# Ranking nanobody variants against a SnoaL-like domain-containing protein

The target is a SnoaL-like domain-containing protein, and the sequence used here may be just one domain of it. The binder is a nanobody (VHH) of 124 residues.

Target sequence: MTDATTPFDATDLPDVVKRYLRAHNEHDVPAASATLTPDATVTDDGRTYEGIPAIERWLDRATSEYTYTTTLIGAEHDGPDRYTVTQHLEGDFPGGTVDLRYRFALDQGLISHLTIAP

Starting nanobody: EVQLVESGGGVVQPGGSLRLSCAASGFTVSLYEMSWYRQAAGIERELIASINNSGSIKYADSVKGRFTISRDNSENTMYLQMNSLRAEDTGLYYCVKASPGQLMNLRSEESLHWGQGTLVTVSS

Predicted starting complex, target first:
């Protein structure tokens, strides 16, 4: 299998990925949850949440004590049903700025795995 | 699991030098904001130096010019070189990893991972 990362325009991201990112940024837990497969996983900086109830609890905690802005700065098509979105965050969290990679794996049009890391 | 192990503390005379080490496991040091904090008896923990994932460094005014933070990516280790030590530098020194808030969807107290600390005593 040839492993190729092919940059492309963020407007070409699957609709389900765009819906997740919008819902996450708006703290709309039901909308974010609706983009996931029933047994989806999220790994957030090495912490893994398995299944919808755990992910919803993780999403609900997104009403963070920090104030920050999020700017989409990159998108890549990593292979079949795999996408990486890079977002630049700037705010009052430790470090002040960070570029985060959101790595999506899709299964039949829904998100089955999401990994978030710098 | 995230682990941070500090070493290099000890007893030193004023004007002396020490080099603290923070050996990290469970994550890659160069990808995160890493910091040194110190705590003197009866005082809140004080941020004294930090290095973020882009290599940007900040120092508290009280240590600027005397302390140097660095990291060695091949050893996954952060260092604090402390020169021209003063009695007021005495305290417990902690290595700290910061997780970005967005990544963790966390409260502020959960965004920092702390080592157990290494004691520095500057005898006067």
């Amino acid at each position: 299998m040839t492993d190729a990362t092919t940059p492309f325009d963020a407007t070409d991201l699957p609709d389900v990925v765009k819906r997740y990112l919008r819902a996450h940024n708006e703290h709309d837990v039901p909308a974010a949850s609706a983009t996931l497969t029933p047994d989806a996983t999220v790994t957030d900086d090495g912490r893994t949440y398995e299944g919808i109830p755990a992910i919803e609890r993780w999403l609900d905690r997104a009403t963070s004590e920090y104030t920050y802005t999020t700017t989409l700065i990159g998108a890549e098509h990593d292979g079949p049903d795999r996408y990486t979105v890079t977002q630049h965050l700037e705010g009052d969290f430790p470090g002040g700025t960070v570029d985060l990679r959101y790595r999506f794996a899709l299964d039949q049009g829904l998100i089955s795995h999401l990994t978030i890391a710098p | 699991e995230v682990q941070l192990v500090e070493s290099g503390g000890g007893v030193v005379q004023p004007g002396g030098s020490l080099r603290l080490s923070c050996a990290a496991s469970g994550f890659t040091v160069s990808l995160y904001e890493m910091s040194w904090y110190r705590q003197a008896a009866g005082i809140e923990r004080e941020l004294i130096a930090s290095i973020n994932n882009s290599g940007s460094i900040k120092y508290a005014d009280s240590v600027k010019g005397r302390f140097t933070i660095s990291r060695d990516n091949s050893e996954n280790t952060m260092y604090l070189q402390m020169n021209s030590l003063r009695a007021e530098d005495t305290g417990l020194y902690y290595c700290v990893k910061a997780s970005p808030g967005q990544l963790m969807n966390l409260r502020s107290e959960e965004s920092l991972h702390w080592g157990q600390g290494t004691l520095v005593t500057v005898s006067s």

The site draws on the target's helices (H24, W58, L59), its strands (including D44, R47, Y68, L89, V98 and Y102) and its loops (including D45, R61, Y66, F93, P94, G95 and P118). Residues are numbered sequentially along each chain, so nanobody positions do not follow an antibody numbering scheme.

Every structure and outcome here comes from a computational prediction, and none from a binding experiment. Each mutant carries one replacement and is compared with the parent, meaning the best design so far. The first parent is the starting nanobody, which cannot be placed on the target with confidence.

1. N105->H, in the binder's CDR3, ranks lower than the parent. A small amide gives way to a larger imidazole ring, and both can form hydrogen bonds. Neither design has a dependable position on the target, so no contact can explain the drop, and N105 stays.

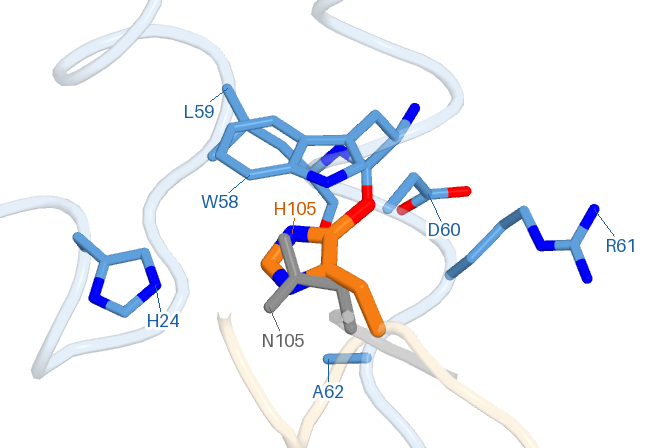
N105->H, with the old side chain in gray, the new one in orange, and target residues including H24, W58, L59 and R61 in blue. Each close-up shows one of several predicted models, with close polar atoms joined by dashes; only those that persist from model to model count as bonds in the text.

2. L106->W, at the next CDR3 position, is predicted to be harmful. Tryptophan offers more hydrophobic surface than leucine but needs more room. The binding mode is uncertain before and after, leaving it unclear whether that bulk is the problem. The parent keeps L106.

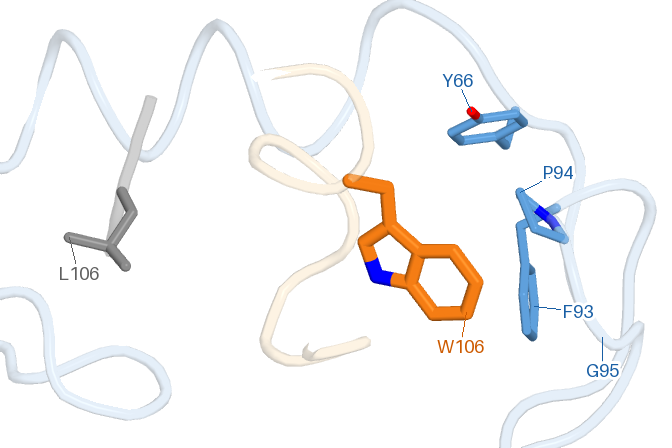
L106->W, with the old binder laid onto the new pose and target residues Y66, F93, P94 and G95 drawn.

3. N105->A is predicted to diminish binding. Trimming this side chain to a methyl group removes its ability to make hydrogen bonds, but with neither complex reliably modelled, no particular lost bond can be blamed. The replacement is dropped.

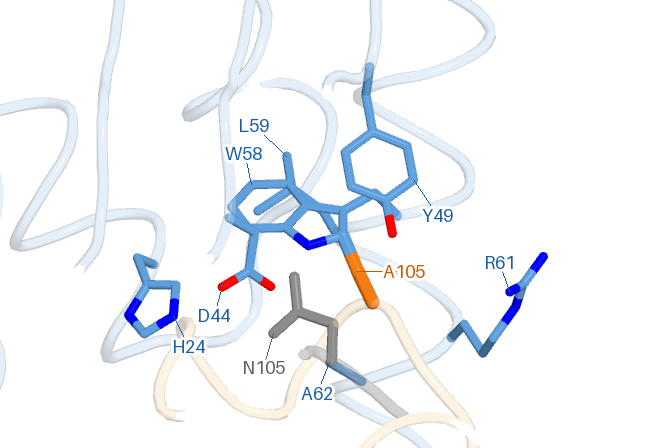
N105->A, shown with target residues including H24, D44, W58 and R61.

4. With E110->Y in CDR3, the modelled interaction gets weaker. The binder trades a negative charge for a neutral aromatic ring and still finds no well-defined place on the target, so the cause remains open. E110 is retained.

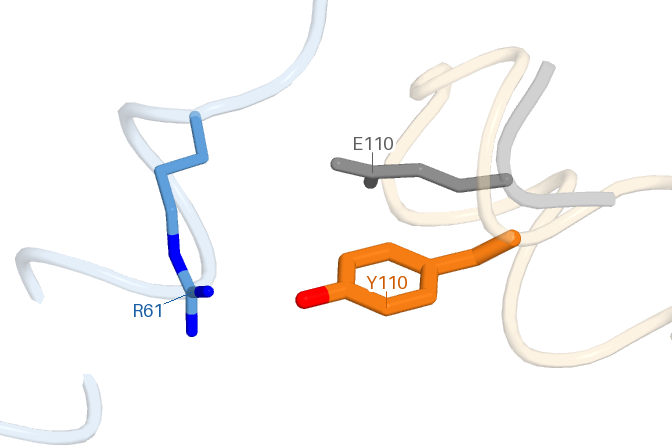
E110->Y, shown with target residue R61.

5. S108->D, also in CDR3, is predicted to weaken binding. It puts a negative charge where there was a small hydroxyl group. The placement of both designs is too doubtful to say what that charge meets, and the starting nanobody remains the parent.

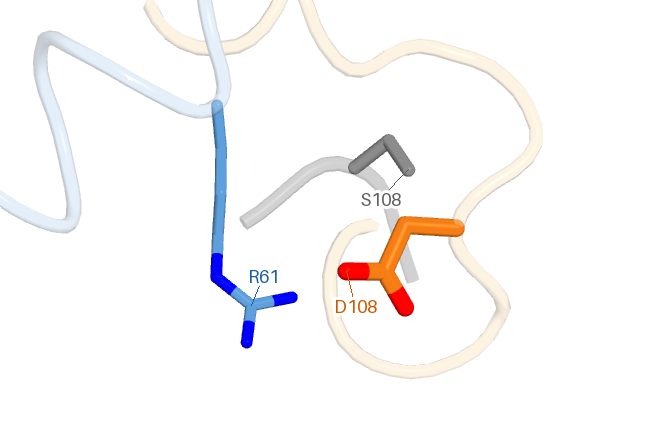
S108->D, with the old binder superimposed on the new pose and target residue R61 drawn.

6. Y32->F, in the binder's CDR1, ranks lower. The ring is preserved and only its hydroxyl is removed, which suggests that the hydroxyl has some use. Neither design docks convincingly enough to show a partner for it. Y32 stays.

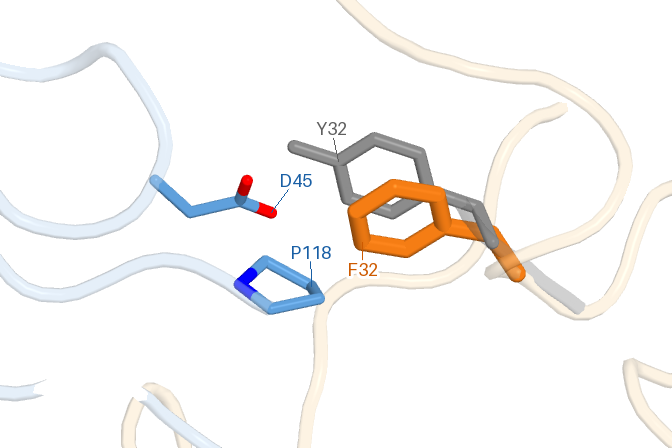
Y32->F, shown with target residues D45 and P118.

7. A98->F, near the start of CDR3, is predicted to boost binding greatly. The nanobody now takes up a confident position, with the new phenyl ring resting against target residues Y66, F93 and P94. Two aromatic rings and a proline make a good nonpolar surface for phenylalanine, whereas the methyl group of alanine could cover little of it. Filling this patch probably anchors the base of the loop. The mutant becomes the parent, and F98 is carried forward.

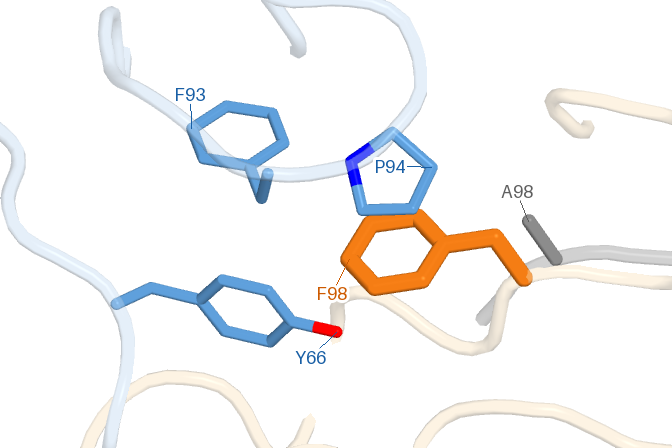
A98->F, shown with target residues Y66, F93 and P94.

8. E110->Y, now made in the parent that carries F98, ranks far lower. In that parent, binder E110 forms a salt bridge with target R61. Tyrosine cannot supply the negative charge, and the mutant no longer has a reliable placement. Losing the ion pair is a likely cause, perhaps compounded by the difficulty of fitting a large ring in its place. E110 is kept.

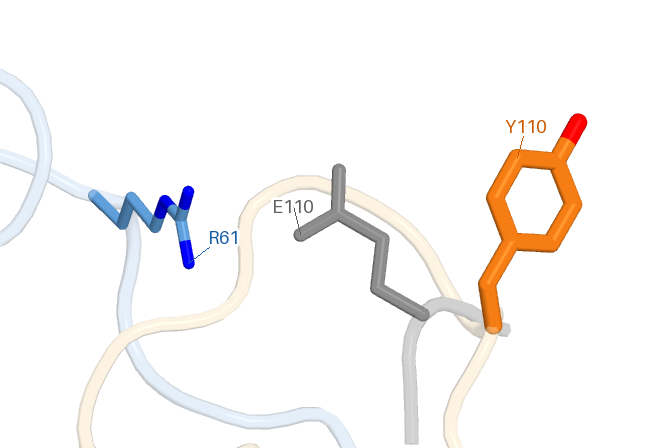
E110->Y in the binder carrying F98, with target residue R61 drawn.

9. F98->Q is predicted to be harmful. Where phenylalanine lies against target Y66, F93 and P94, glutamine keeps only P94, and the nanobody shifts. Binder E33 comes away from target P94 and G95, and the backbone of binder L103 loses a hydrogen bond to target S64. In exchange, binder Q102 bonds to target H24, and L103 settles against target D45 and I116. These gains evidently fall short, probably because a polar amide is a poor match for the aromatic patch. F98 stays.

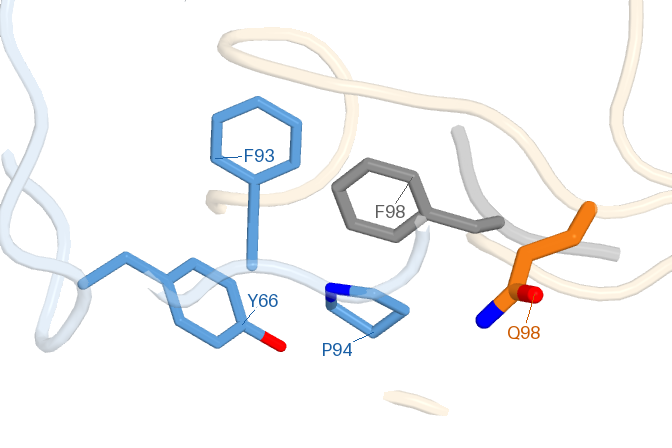
F98->Q, shown with target residues Y66, F93 and P94.

10. M104->T, in CDR3, is predicted to be harmless, ranking about level with the parent. Methionine leans on target H24 and Y68, and its backbone forms a hydrogen bond with Y68. The shorter threonine only grazes those residues and target R61, T63 and S64. Meanwhile binder N52 gains a hydrogen bond to the backbone of target G95, and binder Q102 both bonds to and rests against target H24. These new contacts may offset the loss, suggesting that methionine is dispensable here. With no clear gain, the parent is unchanged.

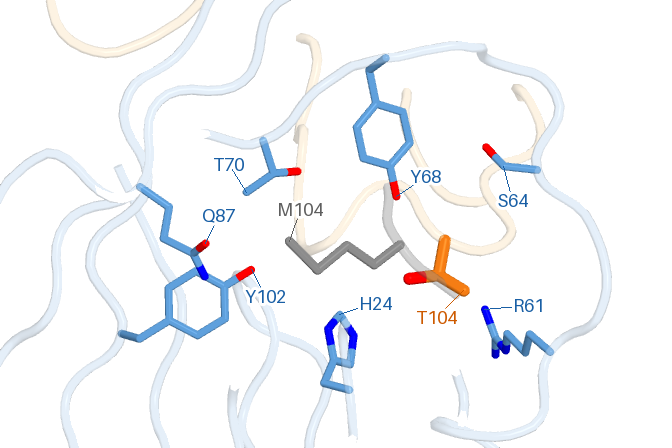
M104->T, shown with target residues including H24, R61, S64 and Y68.

11. The modelled interaction gets weaker with E110->Q. Glutamine has nearly the shape of glutamate but no charge, and the salt bridge to target R61 gives way to glancing contact with target R47 and R61. Binder N105 also loses its hydrogen bond to target H24. Because size hardly changes, this mutant points to the value of the charge more directly than tyrosine does. The larger penalty for tyrosine in the same parent may reflect its added bulk. E110 remains.

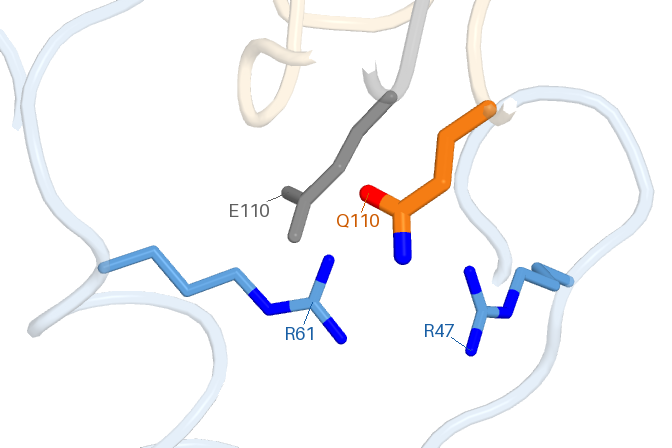
E110->Q, shown with target residues R47 and R61.

12. P100->L, in CDR3, is predicted to diminish binding. The binder's proline nestles against target V98, L100 and P118. Leucine keeps V98 and P118 and adds a backbone hydrogen bond to target D45, but loses target L100. Elsewhere, binder Q102 gains a backbone bond to target D44 and contact with target W58, while binder S111 loses its bond to target Y66. The contacts alone do not explain the drop. Proline restricts the backbone and may hold the loop in a useful shape. The parent keeps P100.

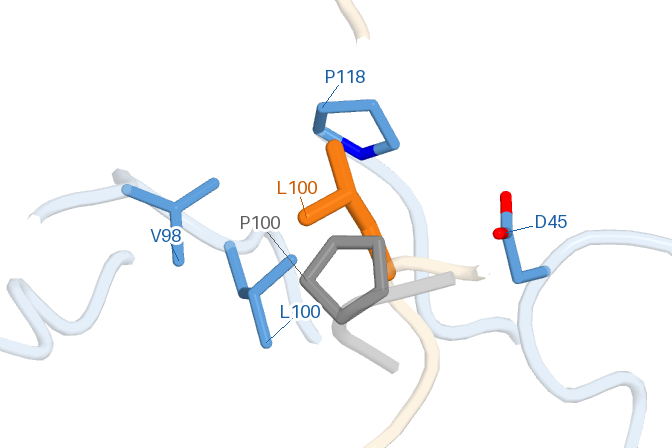
P100->L in the binder, shown with target residues D45, V98, L100 and P118.

13. Y32->W is predicted to weaken binding sharply. In the parent, this tyrosine sits against target D45 and P118 and forms a hydrogen bond with D45. With tryptophan, the complex can no longer be modelled with confidence. The indole is wider and carries its hydrogen bond donor in a different place, so it may be unable to fit and bond at once. Together with the earlier phenylalanine mutant, this suggests that both the size and the hydroxyl of tyrosine matter. Y32 is retained.

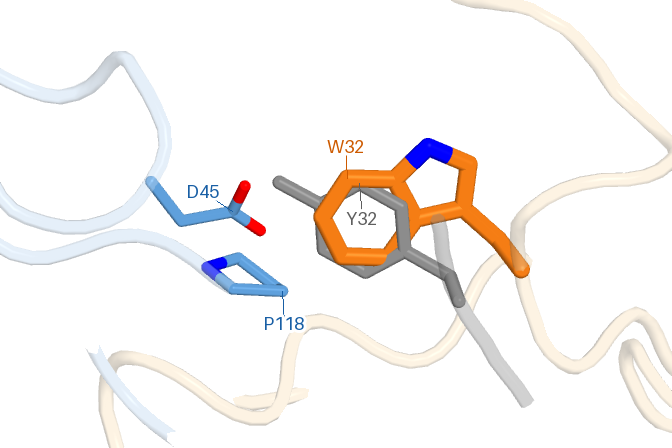
Y32->W, shown with target residues D45 and P118.

14. E33->L, in CDR1, ranks lower than the parent. Glutamate lies along target P94 and G95, and leucine keeps both while also reaching target F93. In CDR2, binder N52 gains hydrogen bonds to the side chain and backbone of target T97, and binder N53 gains one to the backbone of target D99. These additions do not account for the result, and they show that a mutant can make more contacts yet rank lower. E33 stays.

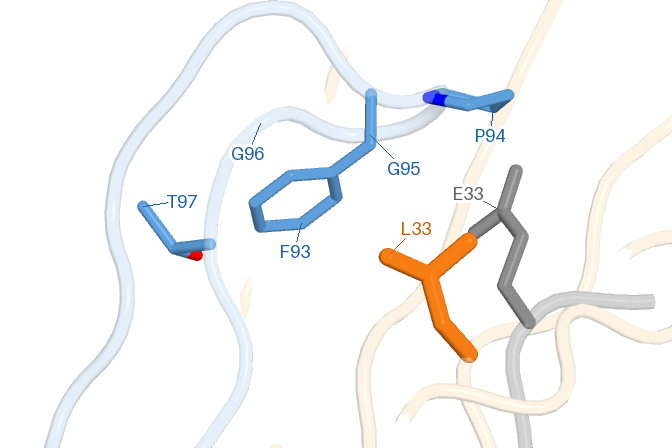
E33->L, shown with target residues F93, P94, G95, G96 and T97.

15. E33->R is predicted to be very harmful. A longer, positively charged side chain replaces the glutamate beside target P94 and G95, and the binding mode becomes uncertain. Removing the charge with leucine costs something and reversing it costs more, which would fit a preference for an acidic residue. However, E33 makes no salt bridge to the target in the parent, and the length of arginine could also be responsible. The replacement is dropped.

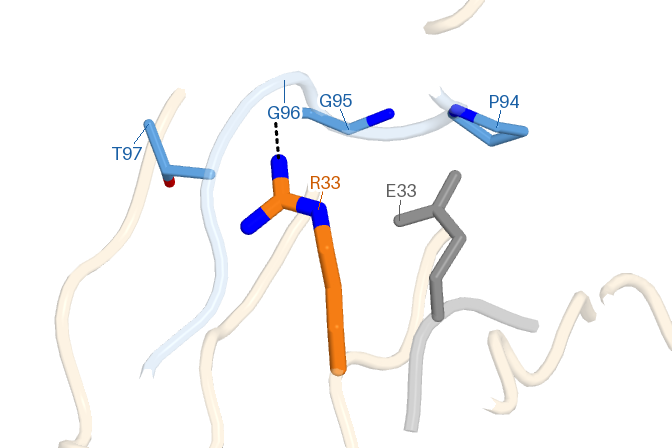
E33->R, shown with target residues P94, G95, G96 and T97.

16. With F98->P, the modelled interaction gets much weaker. The ring that covers target Y66, F93 and P94 is gone, and the nanobody has no settled position, just as with alanine here. Proline is nonpolar but short, and it may also distort the backbone at the base of CDR3. Alanine, glutamine and proline all rank below phenylalanine, consistent with a need for a large nonpolar side chain. F98 is kept.

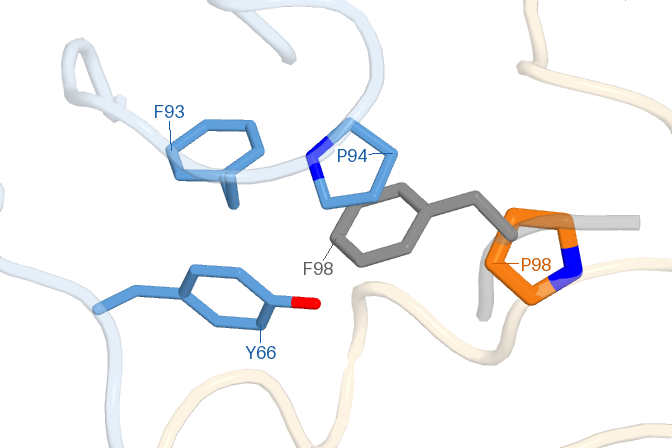
F98->P, shown with target residues Y66, F93 and P94.

17. N105->H, now made in the parent that carries F98, is predicted to strengthen binding greatly. Asparagine offers a hydrogen bond to target H24. Histidine preserves it, adds one to the backbone of target W58, lies against target W58 and L59, and bonds through its own backbone to target R61. A flat ring that can both donate and accept hydrogen bonds seems well suited to this partly polar, partly hydrophobic surface. The rest of the interface adjusts too: binder N52 bonds to the backbone of target G95, and the backbones of binder S99 and P100 bond to target R47. Target D45 loses its salt bridge with binder K97 and its hydrogen bond with S99, and P100 leaves target V98. The same replacement ranks lower in mutant 1, which differs from this one only at position 98, so histidine probably helps only once F98 has seated the loop. The mutant becomes the parent.

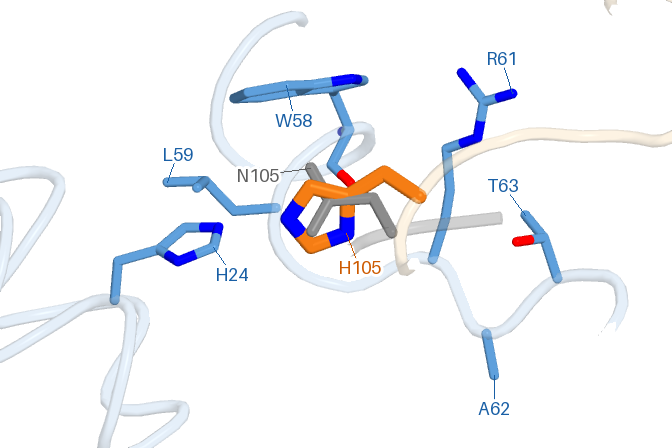
N105->H in the binder carrying F98, shown with target residues including H24, W58, L59 and R61.

The best design overall is mutant 17, which combines A98->F with N105->H. It ranks far higher than the starting nanobody, and its interface is predicted with confidence.

Final nanobody: EVQLVESGGGVVQPGGSLRLSCAASGFTVSLYEMSWYRQAAGIERELIASINNSGSIKYADSVKGRFTISRDNSENTMYLQMNSLRAEDTGLYYCVKFSPGQLMHLRSEESLHWGQGTLVTVSS

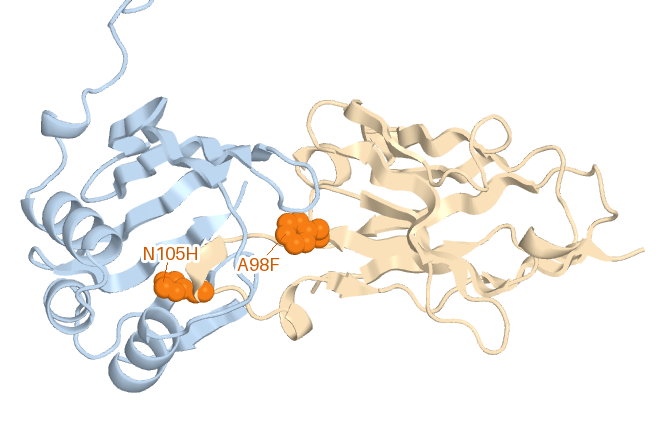
The whole final complex, with the target in pale blue, the binder in pale orange, and the side chains that differ from the start, F98 and H105, as orange spheres.

Against this target, the predictions favor a binder whose CDR3 holds two patches. At binder position 98 they favor a large nonpolar side chain against target F93 and P94, with phenylalanine the best of those tried. With that in place, they favor histidine at position 105, where it combines hydrogen bonds to target H24 and the W58 backbone with packing against W58 and L59. Between these positions, binder Q102 meets target H24, D44, W58 and Y102, and binder L103 sits among target Y66, Y68, L89 and F93, although neither is tested by replacement.

Around that core, the predictions favor a negative charge at binder position 110 to pair with target R61, tyrosine at 32 to bond with target D45 and cover P118, proline at 100, and glutamate at 33 beside target P94 and G95. Position 104 is more forgiving, with threonine doing about as well as methionine. The changes they disfavor in the binder are a short or polar residue at 98, a neutral one at 110, a wider ring or a missing hydroxyl at 32, leucine at 100, and leucine or especially arginine at 33.